The site on TonB from Mucilaginibacter posed a problem of mixed chemistry. A largely nonpolar helix lay beside a sheet offering hydrophobic side chains, exposed backbone groups and positively charged residues. A binder had to cover the greasy surface while leaving the polar groups with partners or with water. Every structure and effect on binding described here came from a computer model, and none was measured.

Target sequence: MKRILSAAMFIMGALATKAQTTDTTKAKDPVFTSVEQVPVFPGGLQKLAILIHENFKYPKGDTIEGRVYVVFVVEKDGSLSDLKIAKSLSKATDTEALRLIKMTSPWQPGMRGGQPVRVQYALPINFKRSH

The starting design was a 94-residue minibinder that met the target with its third and fourth helices.

Starting sequence: SEEALRRLLRRIRRTARERFRNNPEMREAYREIEEILDEDEDDEAALERTLERLYALIQRRFSEAIERGDEEAIDLAAGAQSYMQEEYLSILLA

The two are predicted to dock like this:
Amino acid sequence: MKRILSAAMFIMGALATKAQTTDTTKAKDPVFTSVEQVPVFPGGLQKLAILIHENFKYPKGDTIEGRVYVVFVVEKDGSLSDLKIAKSLSKATDTEALRLIKMTSPWQPGMRGGQPVRVQYALPINFKRSH
Amino acid sequence: SEEALRRLLRRIRRTARERFRNNPEMREAYREIEEILDEDEDDEAALERTLERLYALIQRRFSEAIERGDEEAIDLAAGAQSYMQEEYLSILLA
């Protein structure tokens, strides 16, 4: 049975239940969701939290509040790819969430068996107004 | 500060007990959270490492829930991850 990482990229909603990752003849390295060492933003959680906070821009004229879920792949070299919105709030908030995640590149890659591997990572971006 | 981090970790343990201990879907997550929180912490750096481990656990569960399309688990994990991000940021900015 083959894992179809590309299929998760094709049909995000339809593949939520059965996406697998395995090295296959489709020429893509597998993407893992569970690894011994997870990807790490350089400087850890502290630096990531500060970067997002300092660069966060609430969409002008938008009062909607909630969370946007962004899913992406941390590549073996730490670059980010396959950014997708897994849960949308509004077009403006989704655009800002993607912008923020792109700014965090690069990361330290995840490790499995002592080697860097492609890892799926998900982040919620919280849109909450402080008046 | 060390005391603020201790209070955050105590709140995380209490929240995990209230929401996850008796939830069959979250039983394994609850055990993993308790194992991480049972570690002896001597200083602020150790407390920060504990918080990092909890974050990694929750992020892994969030990713896994998305992979299998479990909407309830997705929302629970995202909420937990957001909570930790917001509370830790509040401590860092204080």

## Round 1: Y88Q

Tyr88, in the binder's fourth helix, rested against the target's Leu45 and Gln46. When Y88Q was introduced, the predicted complex was much weaker. Glutamine only grazed those residues, and the binder's Glu52 also lost hold of Leu45. The ring had probably supplied nonpolar cover that a slim amide could not.

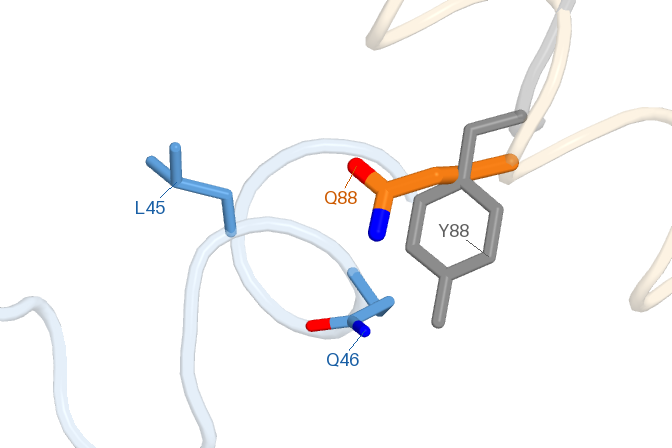
Y88Q beside the target's Leu45 and Gln46, with the old side chain gray, the new one orange and target residues blue. These views use one predicted model apiece and draw its polar contacts as dashes; the description keeps to bonds found in a majority of the models.

## Round 2: L89A

The binder's Leu89 lay against Ala49 and His53 of the target helix. In the L89A variant, predicted recognition was better, and it became the best design so far. Alanine kept both contacts, while a few elsewhere disappeared. The contacts did not explain the gain, though a methyl group may have fitted more easily between the helices.

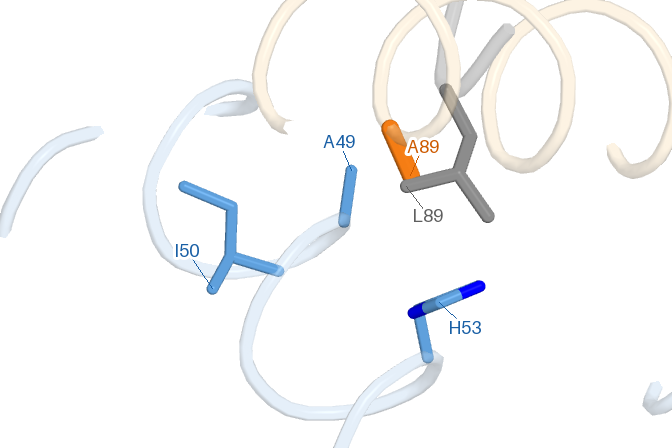
L89A with the target's Ala49, Ile50 and His53.

## Round 3: I66T

Ile66, in the binder's third helix, touched Val71 on the target's sheet. Computed affinity following I66T turned out far lower, and the model could not place the binder reliably. Threonine is also branched but is smaller and carries a hydroxyl, probably a poor match for a valine.

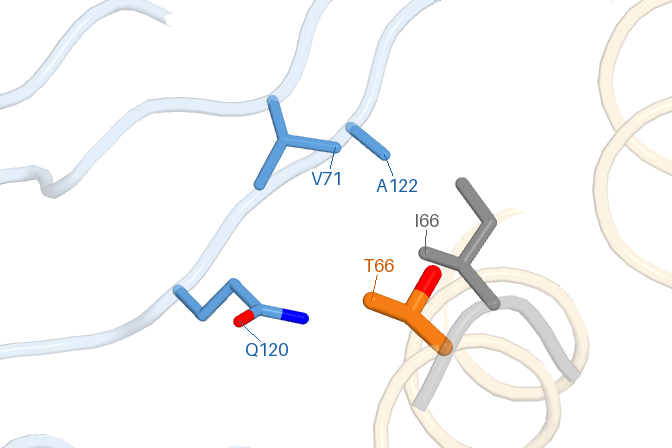
I66T overlaid on the earlier design's pose, near the target's Val71, Gln120 and Ala122.

## Round 4: E52F

The binder's Glu52 leaned on Leu45, at the start of the target helix. The E52F edit severely compromised predicted affinity. No dependable pose emerged, so the cause was uncertain, but a neighboring leucine was evidently not enough to make an aromatic ring suitable.

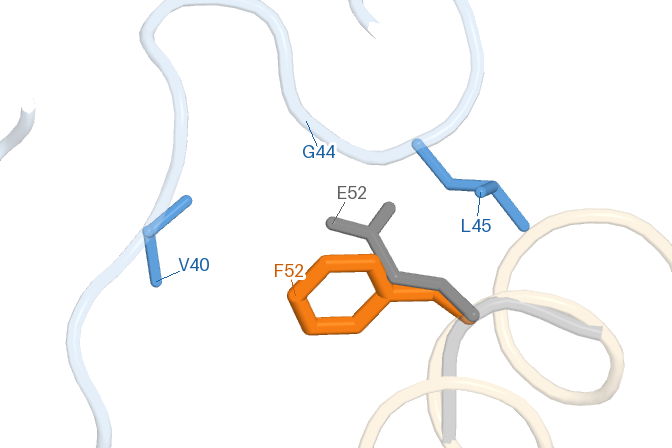
E52F superimposed on the earlier design's pose, with the target's Val40, Gly44 and Leu45.

## Round 5: E52Q

E52Q replaced the same glutamate beside the target's Leu45 with its neutral amide. With this edit, the binder was predicted to hold the target far less firmly. Gln52 hardly reached Leu45, and the binder's Leu51 lost it too. Both replacements had removed a negative charge, which may suit the free backbone NH groups at the start of a helix. Glu52 had bonded to Leu45's backbone in the starting design, although that bond was absent from the best design so far.

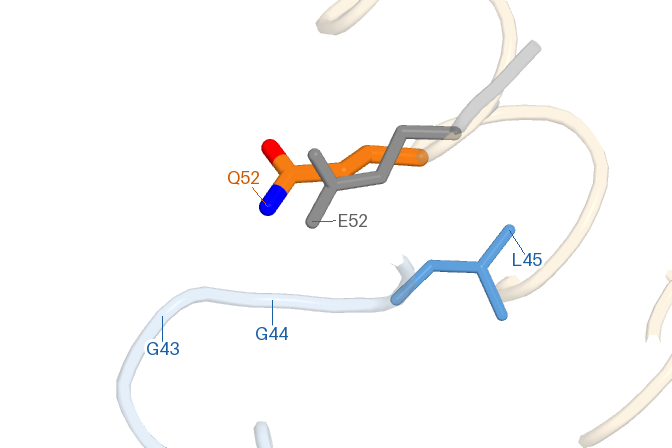
E52Q near the target's Gly43, Gly44 and Leu45.

## Round 6: I66F

I66F enlarged the binder's isoleucine that touched the target's Val71. When it was introduced, the modelled complex was much weaker. Yet the ring reached the target's Tyr69 and Ala86 as well as Val71, so lost contact was not the explanation. Together with threonine, this suggested a need for isoleucine's particular size and nonpolar shape.

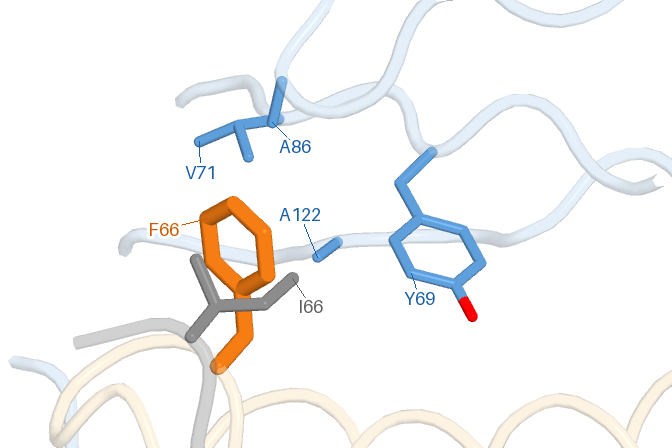
I66F among the target's Tyr69, Val71, Ala86 and Ala122.

## Round 7: E64L and S82E

The binder's Glu64 only brushed the target's Ser34, while its Ser82 hydrogen-bonded to the target's Arg67. In the E64L and S82E variant, predicted recognition was far poorer. Leu64 stayed peripheral, and Glu82 formed a salt bridge with Arg67 and a hydrogen bond to the target's Asn126. However, the binder's Gln59 and Ser63 lost their bonds to the backbone of the target's Ala122. That may have outweighed the new ion pair, but neither edit could be blamed individually.

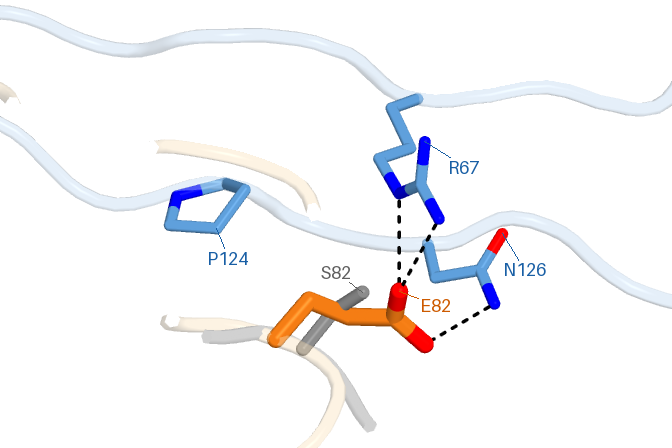
S82E with the target's Arg67, Pro124 and Asn126.

## Round 8: F62Q and E86D

The binder's Phe62 covered Tyr69, Ala122, Leu123 and Pro124 on the target's sheet, and its Glu86 hydrogen-bonded to the target's Asn126. Predicted affinity following F62Q and E86D turned out far lower. Asp86 kept its bond, but Gln62 touched only Ala122, and the binder's bonds to that residue's backbone vanished. A polar group on a hydrophobic patch was a plausible cause, though the shorter acid could have contributed.

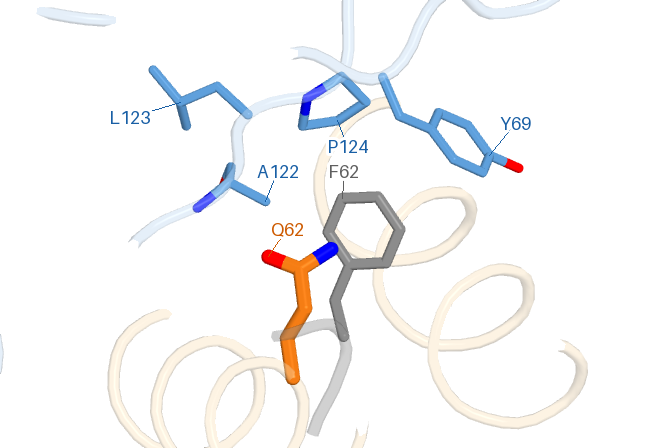
F62Q facing the target's Tyr69, Ala122, Leu123 and Pro124.

## Round 9: Q85E

The binder's Gln85 sat loosely among the target's Leu45, Ala49, Ile52, Leu123 and Pro124, where helix meets sheet. The Q85E edit sharply reduced predicted affinity, leaving no trustworthy pose. A carboxylate there would probably have to shed water without finding a compensating charge.

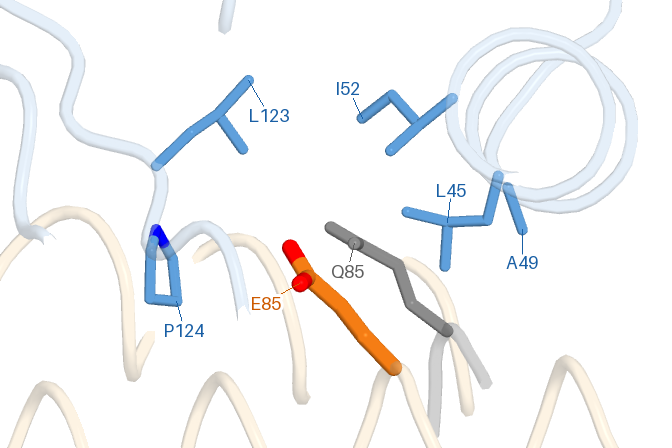
Q85E amid the target's Leu45, Ala49, Ile52, Leu123 and Pro124.

## Round 10: Y88W

Y88W enlarged the binder's ring lying against the target's Leu45 and Gln46. With it, the binder was expected to hold the target far less firmly, and its placement became uncertain. Since glutamine had also fared badly, the position seemed to need a ring of tyrosine's dimensions.

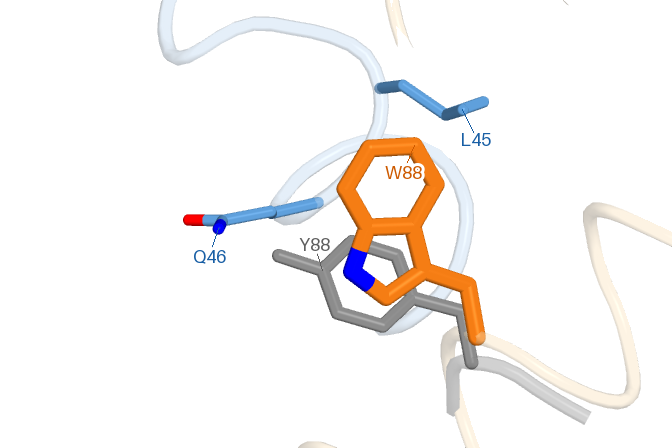
Y88W next to the target's Leu45 and Gln46.

## Round 11: Y55F and E86D

The binder's Tyr55 contacted the target's Leu45 and Leu48, and its Glu86 bonded to the target's Asn126. When Y55F and E86D were introduced, the predicted complex was much weaker. Phe55 retained only Leu45, Asp86 had no stable partner, and the bonds to the target's Ala122 backbone were lost again. Aspartate may have been too short to hold on reliably, but the pair did not isolate its effect.

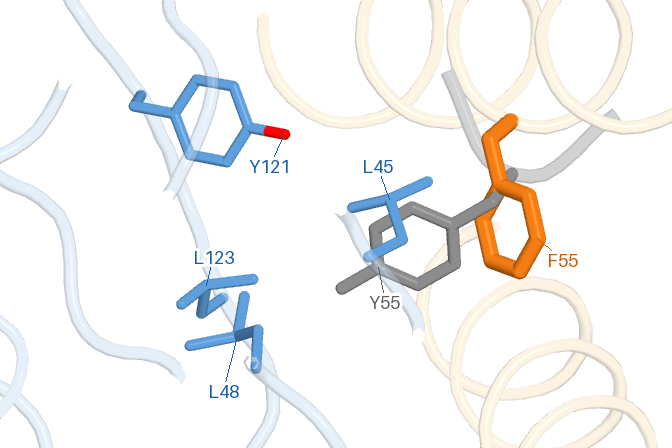
Y55F with the target's Leu45, Leu48, Tyr121 and Leu123.

## Round 12: L92Y

Leu92, near the binder's C-terminus, touched the target's Gln46 and Ile50. In the L92Y variant, predicted recognition was essentially intact, and the edit was not kept. Tyrosine retained Gln46 but gave up Ile50. This end of the interface probably had room for a different shape.

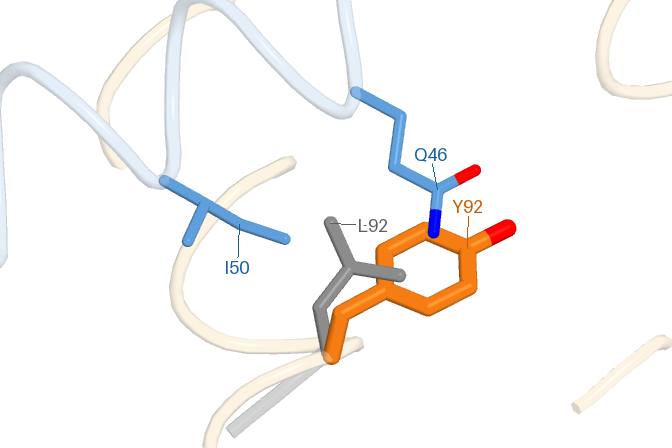
L92Y alongside the target's Gln46 and Ile50.

## Round 13: F62L and E64K

F62L shrank the binder's ring over the target's Tyr69 and Ala122 to Pro124, while E64K reversed a binder charge that skimmed the target's Ser34. Computed affinity following these edits turned out far lower, with no reliable pose to inspect. Reduced cover, an added positive charge near a lysine-rich target, or their combination could have been responsible.

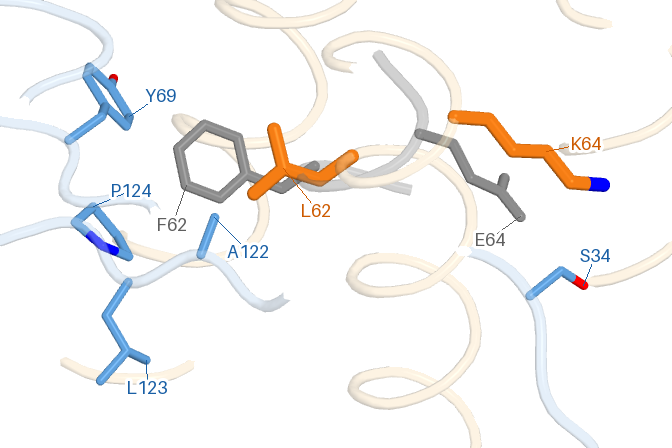
F62L and E64K with the target's Ser34, Tyr69, Ala122, Leu123 and Pro124.

## Round 14: Q85L

Q85L changed the binder's glutamine that loosely faced the nonpolar junction of the target's helix and sheet. The edit boosted predicted affinity and joined L89A in the best design so far. Leucine settled against the target's Leu45, Leu48 and Ala49. The preference for leucine over glutamine, and glutamine over glutamate, was what a hydrophobic pocket would be expected to produce.

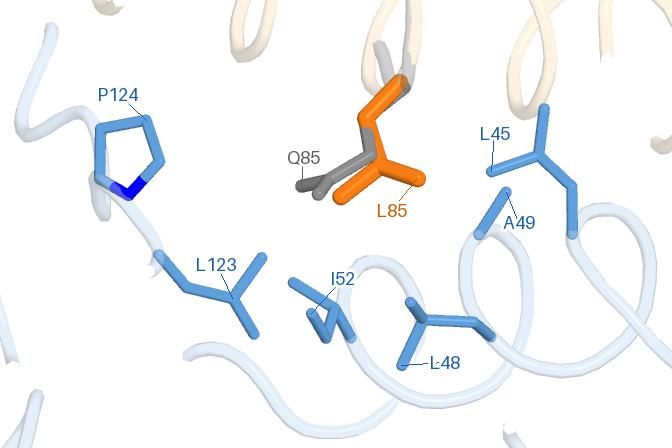
Q85L surrounded by the target's Leu45, Leu48, Ala49, Ile52, Leu123 and Pro124.

## Round 15: Y55F and I74A

The binder's Tyr55 now touched the target's Leu45, and its Ile74 lay against the target's Tyr69. With Y55F and I74A, the binder was predicted to hold the target more firmly, and both edits were carried forward. Phe55 added the target's Leu123. Ala74 scarcely met Tyr69, but the binder's Ile66 gained both that ring and the target's Ala86, perhaps using the freed space.

Neither edit could take sole credit. Still, the result made E86D the likelier culprit in round 11, although the background had since changed.

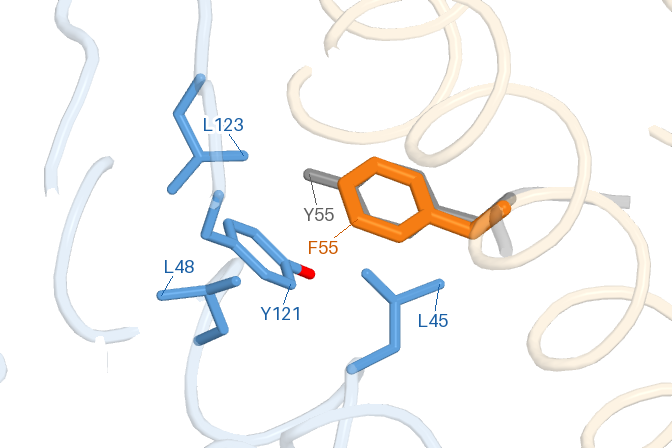
Y55F near the target's Leu45, Leu48, Tyr121 and Leu123.

## Round 16: F62A and Y88L

The binder's Phe62 covered the sheet around the target's Ala122, and its Tyr88 met the target's Leu45 and Gln46. When F62A and Y88L were introduced, the predicted complex was weaker. The pose shifted, Ala62 made only faint contact, and Leu88 kept just Leu45. The binder's Asp75 also lost its hydrogen bond to the target's Tyr69. Shrinking both side chains probably removed too much support, in unknown shares.

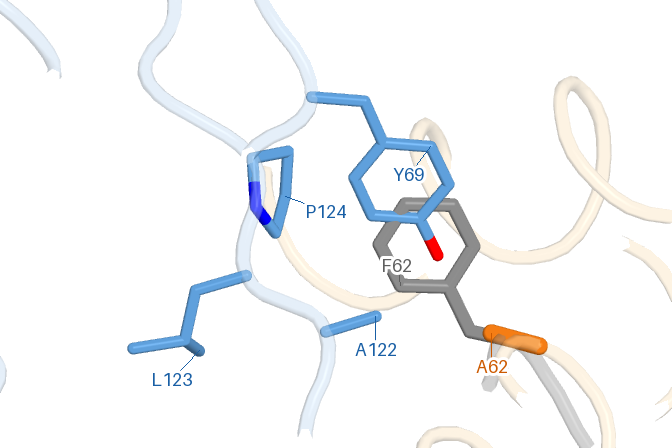
F62A opposite the target's Tyr69, Ala122, Leu123 and Pro124.

## Round 17: F62L

F62L alone replaced the binder's ring spanning the target's Tyr69, Ala122, Leu123 and Pro124. In this variant, predicted recognition was intact, and phenylalanine stayed. Leucine touched only Ala122, while the binder's Glu67 gained a hydrogen bond to the target's Gln120. Aromaticity therefore seemed dispensable. This cast suspicion on E64K in round 13, though the newer design may simply have been more tolerant.

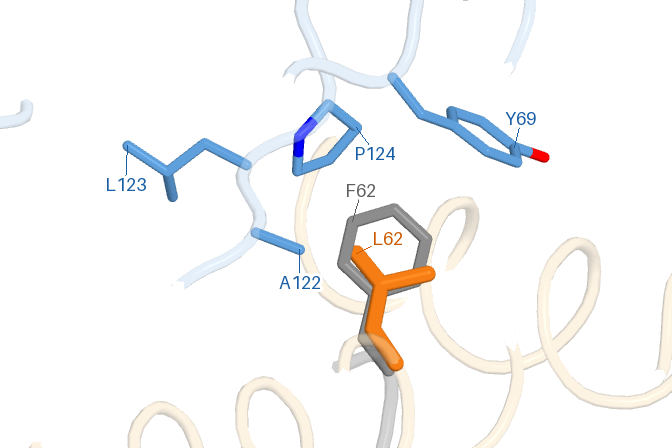
F62L with the target's Tyr69, Ala122, Leu123 and Pro124.

## Round 18: E64Q

The binder's Glu64 lay at the fringe of the target's Thr33 and Ser34. Modelled affinity following E64Q turned out about unchanged, so the edit was not adopted. Glutamine stayed just as distant from that loop, suggesting that the negative charge itself contributed little.

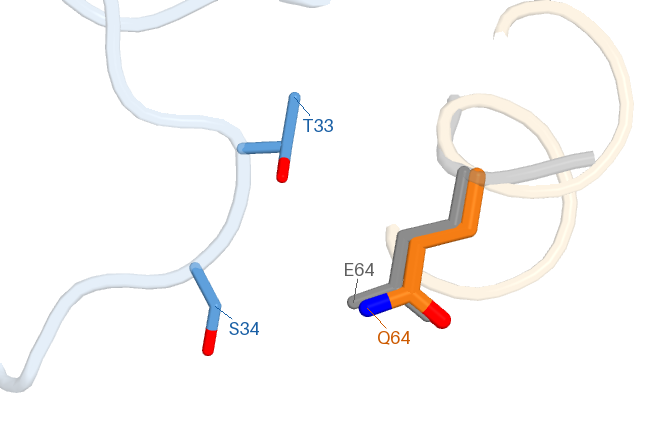
E64Q by the target's Thr33 and Ser34.

## Round 19: F62M

F62M put a flexible chain in place of the binder's ring over the target's Tyr69 and Ala122 to Pro124. The edit spared predicted affinity without improving it, and was not kept. Methionine preserved all those contacts except Leu123. Like leucine, it apparently provided enough nonpolar bulk.

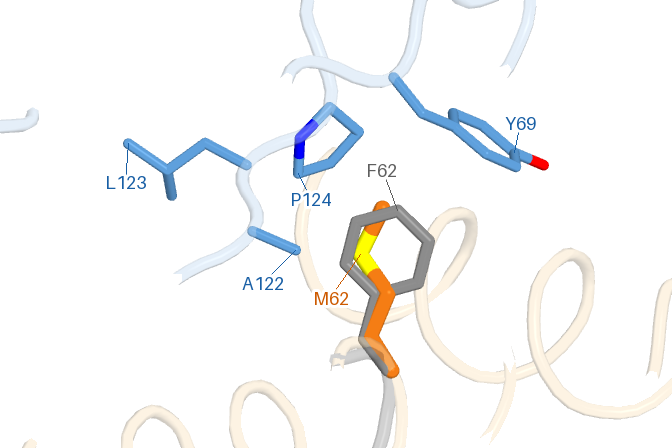
F62M at the target's Tyr69, Ala122, Leu123 and Pro124, with the old binder overlaid on the new pose.

## What the target asked of a binder

The best design overall came from round 15 and carried Y55F, I74A, Q85L and L89A. It had a confidently modelled interface and was predicted to bind far better than the starting design.

Final sequence: SEEALRRLLRRIRRTARERFRNNPEMREAYREIEEILDEDEDDEAALERTLERLFALIQRRFSEAIERGDEEAADLAAGAQSYMLEEYASILLA

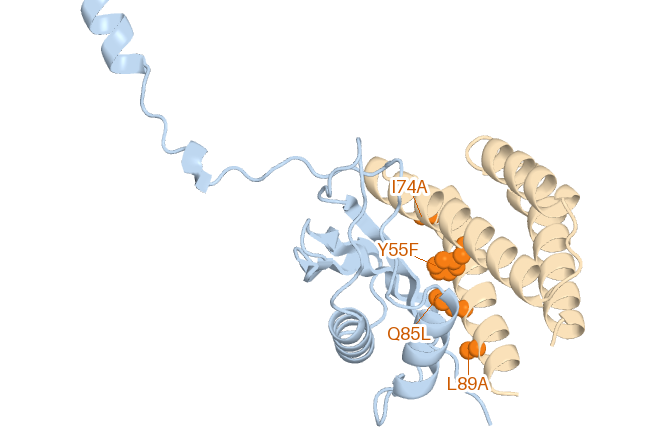
The final complex, with the target pale blue, the binder pale orange and side chains that differ from the start as orange spheres.

Against the target helix, the predictions favored leucine at binder position 85, small alanine at 89, tyrosine at 88 and glutamate at 52. Phenylalanine at 55, bridging the target's Leu45 and Leu123, was favored in combination with alanine at 74.

Against the sheet, they favored isoleucine at binder position 66 and a sizeable nonpolar residue at 62, whether phenylalanine, leucine or methionine. The final model also bonded the binder's Gln59 and Ser63 to the target's Ala122 backbone, Asp75 to the target's Tyr69 and Lys87, and Glu86 to the target's Asn126 and Lys128. None of these polar residues was tested alone, though both variants that shortened Glu86 fared badly.

The predictions argued against a negative charge at binder position 85, replacing the acid at 52, and either smaller polar or bulkier aromatic residues at 66 and 88. Position 92 tolerated tyrosine and position 64 glutamine. Overall, they favored side chains matched in size and polarity to their surroundings, and extra contacts alone were no guarantee of improvement.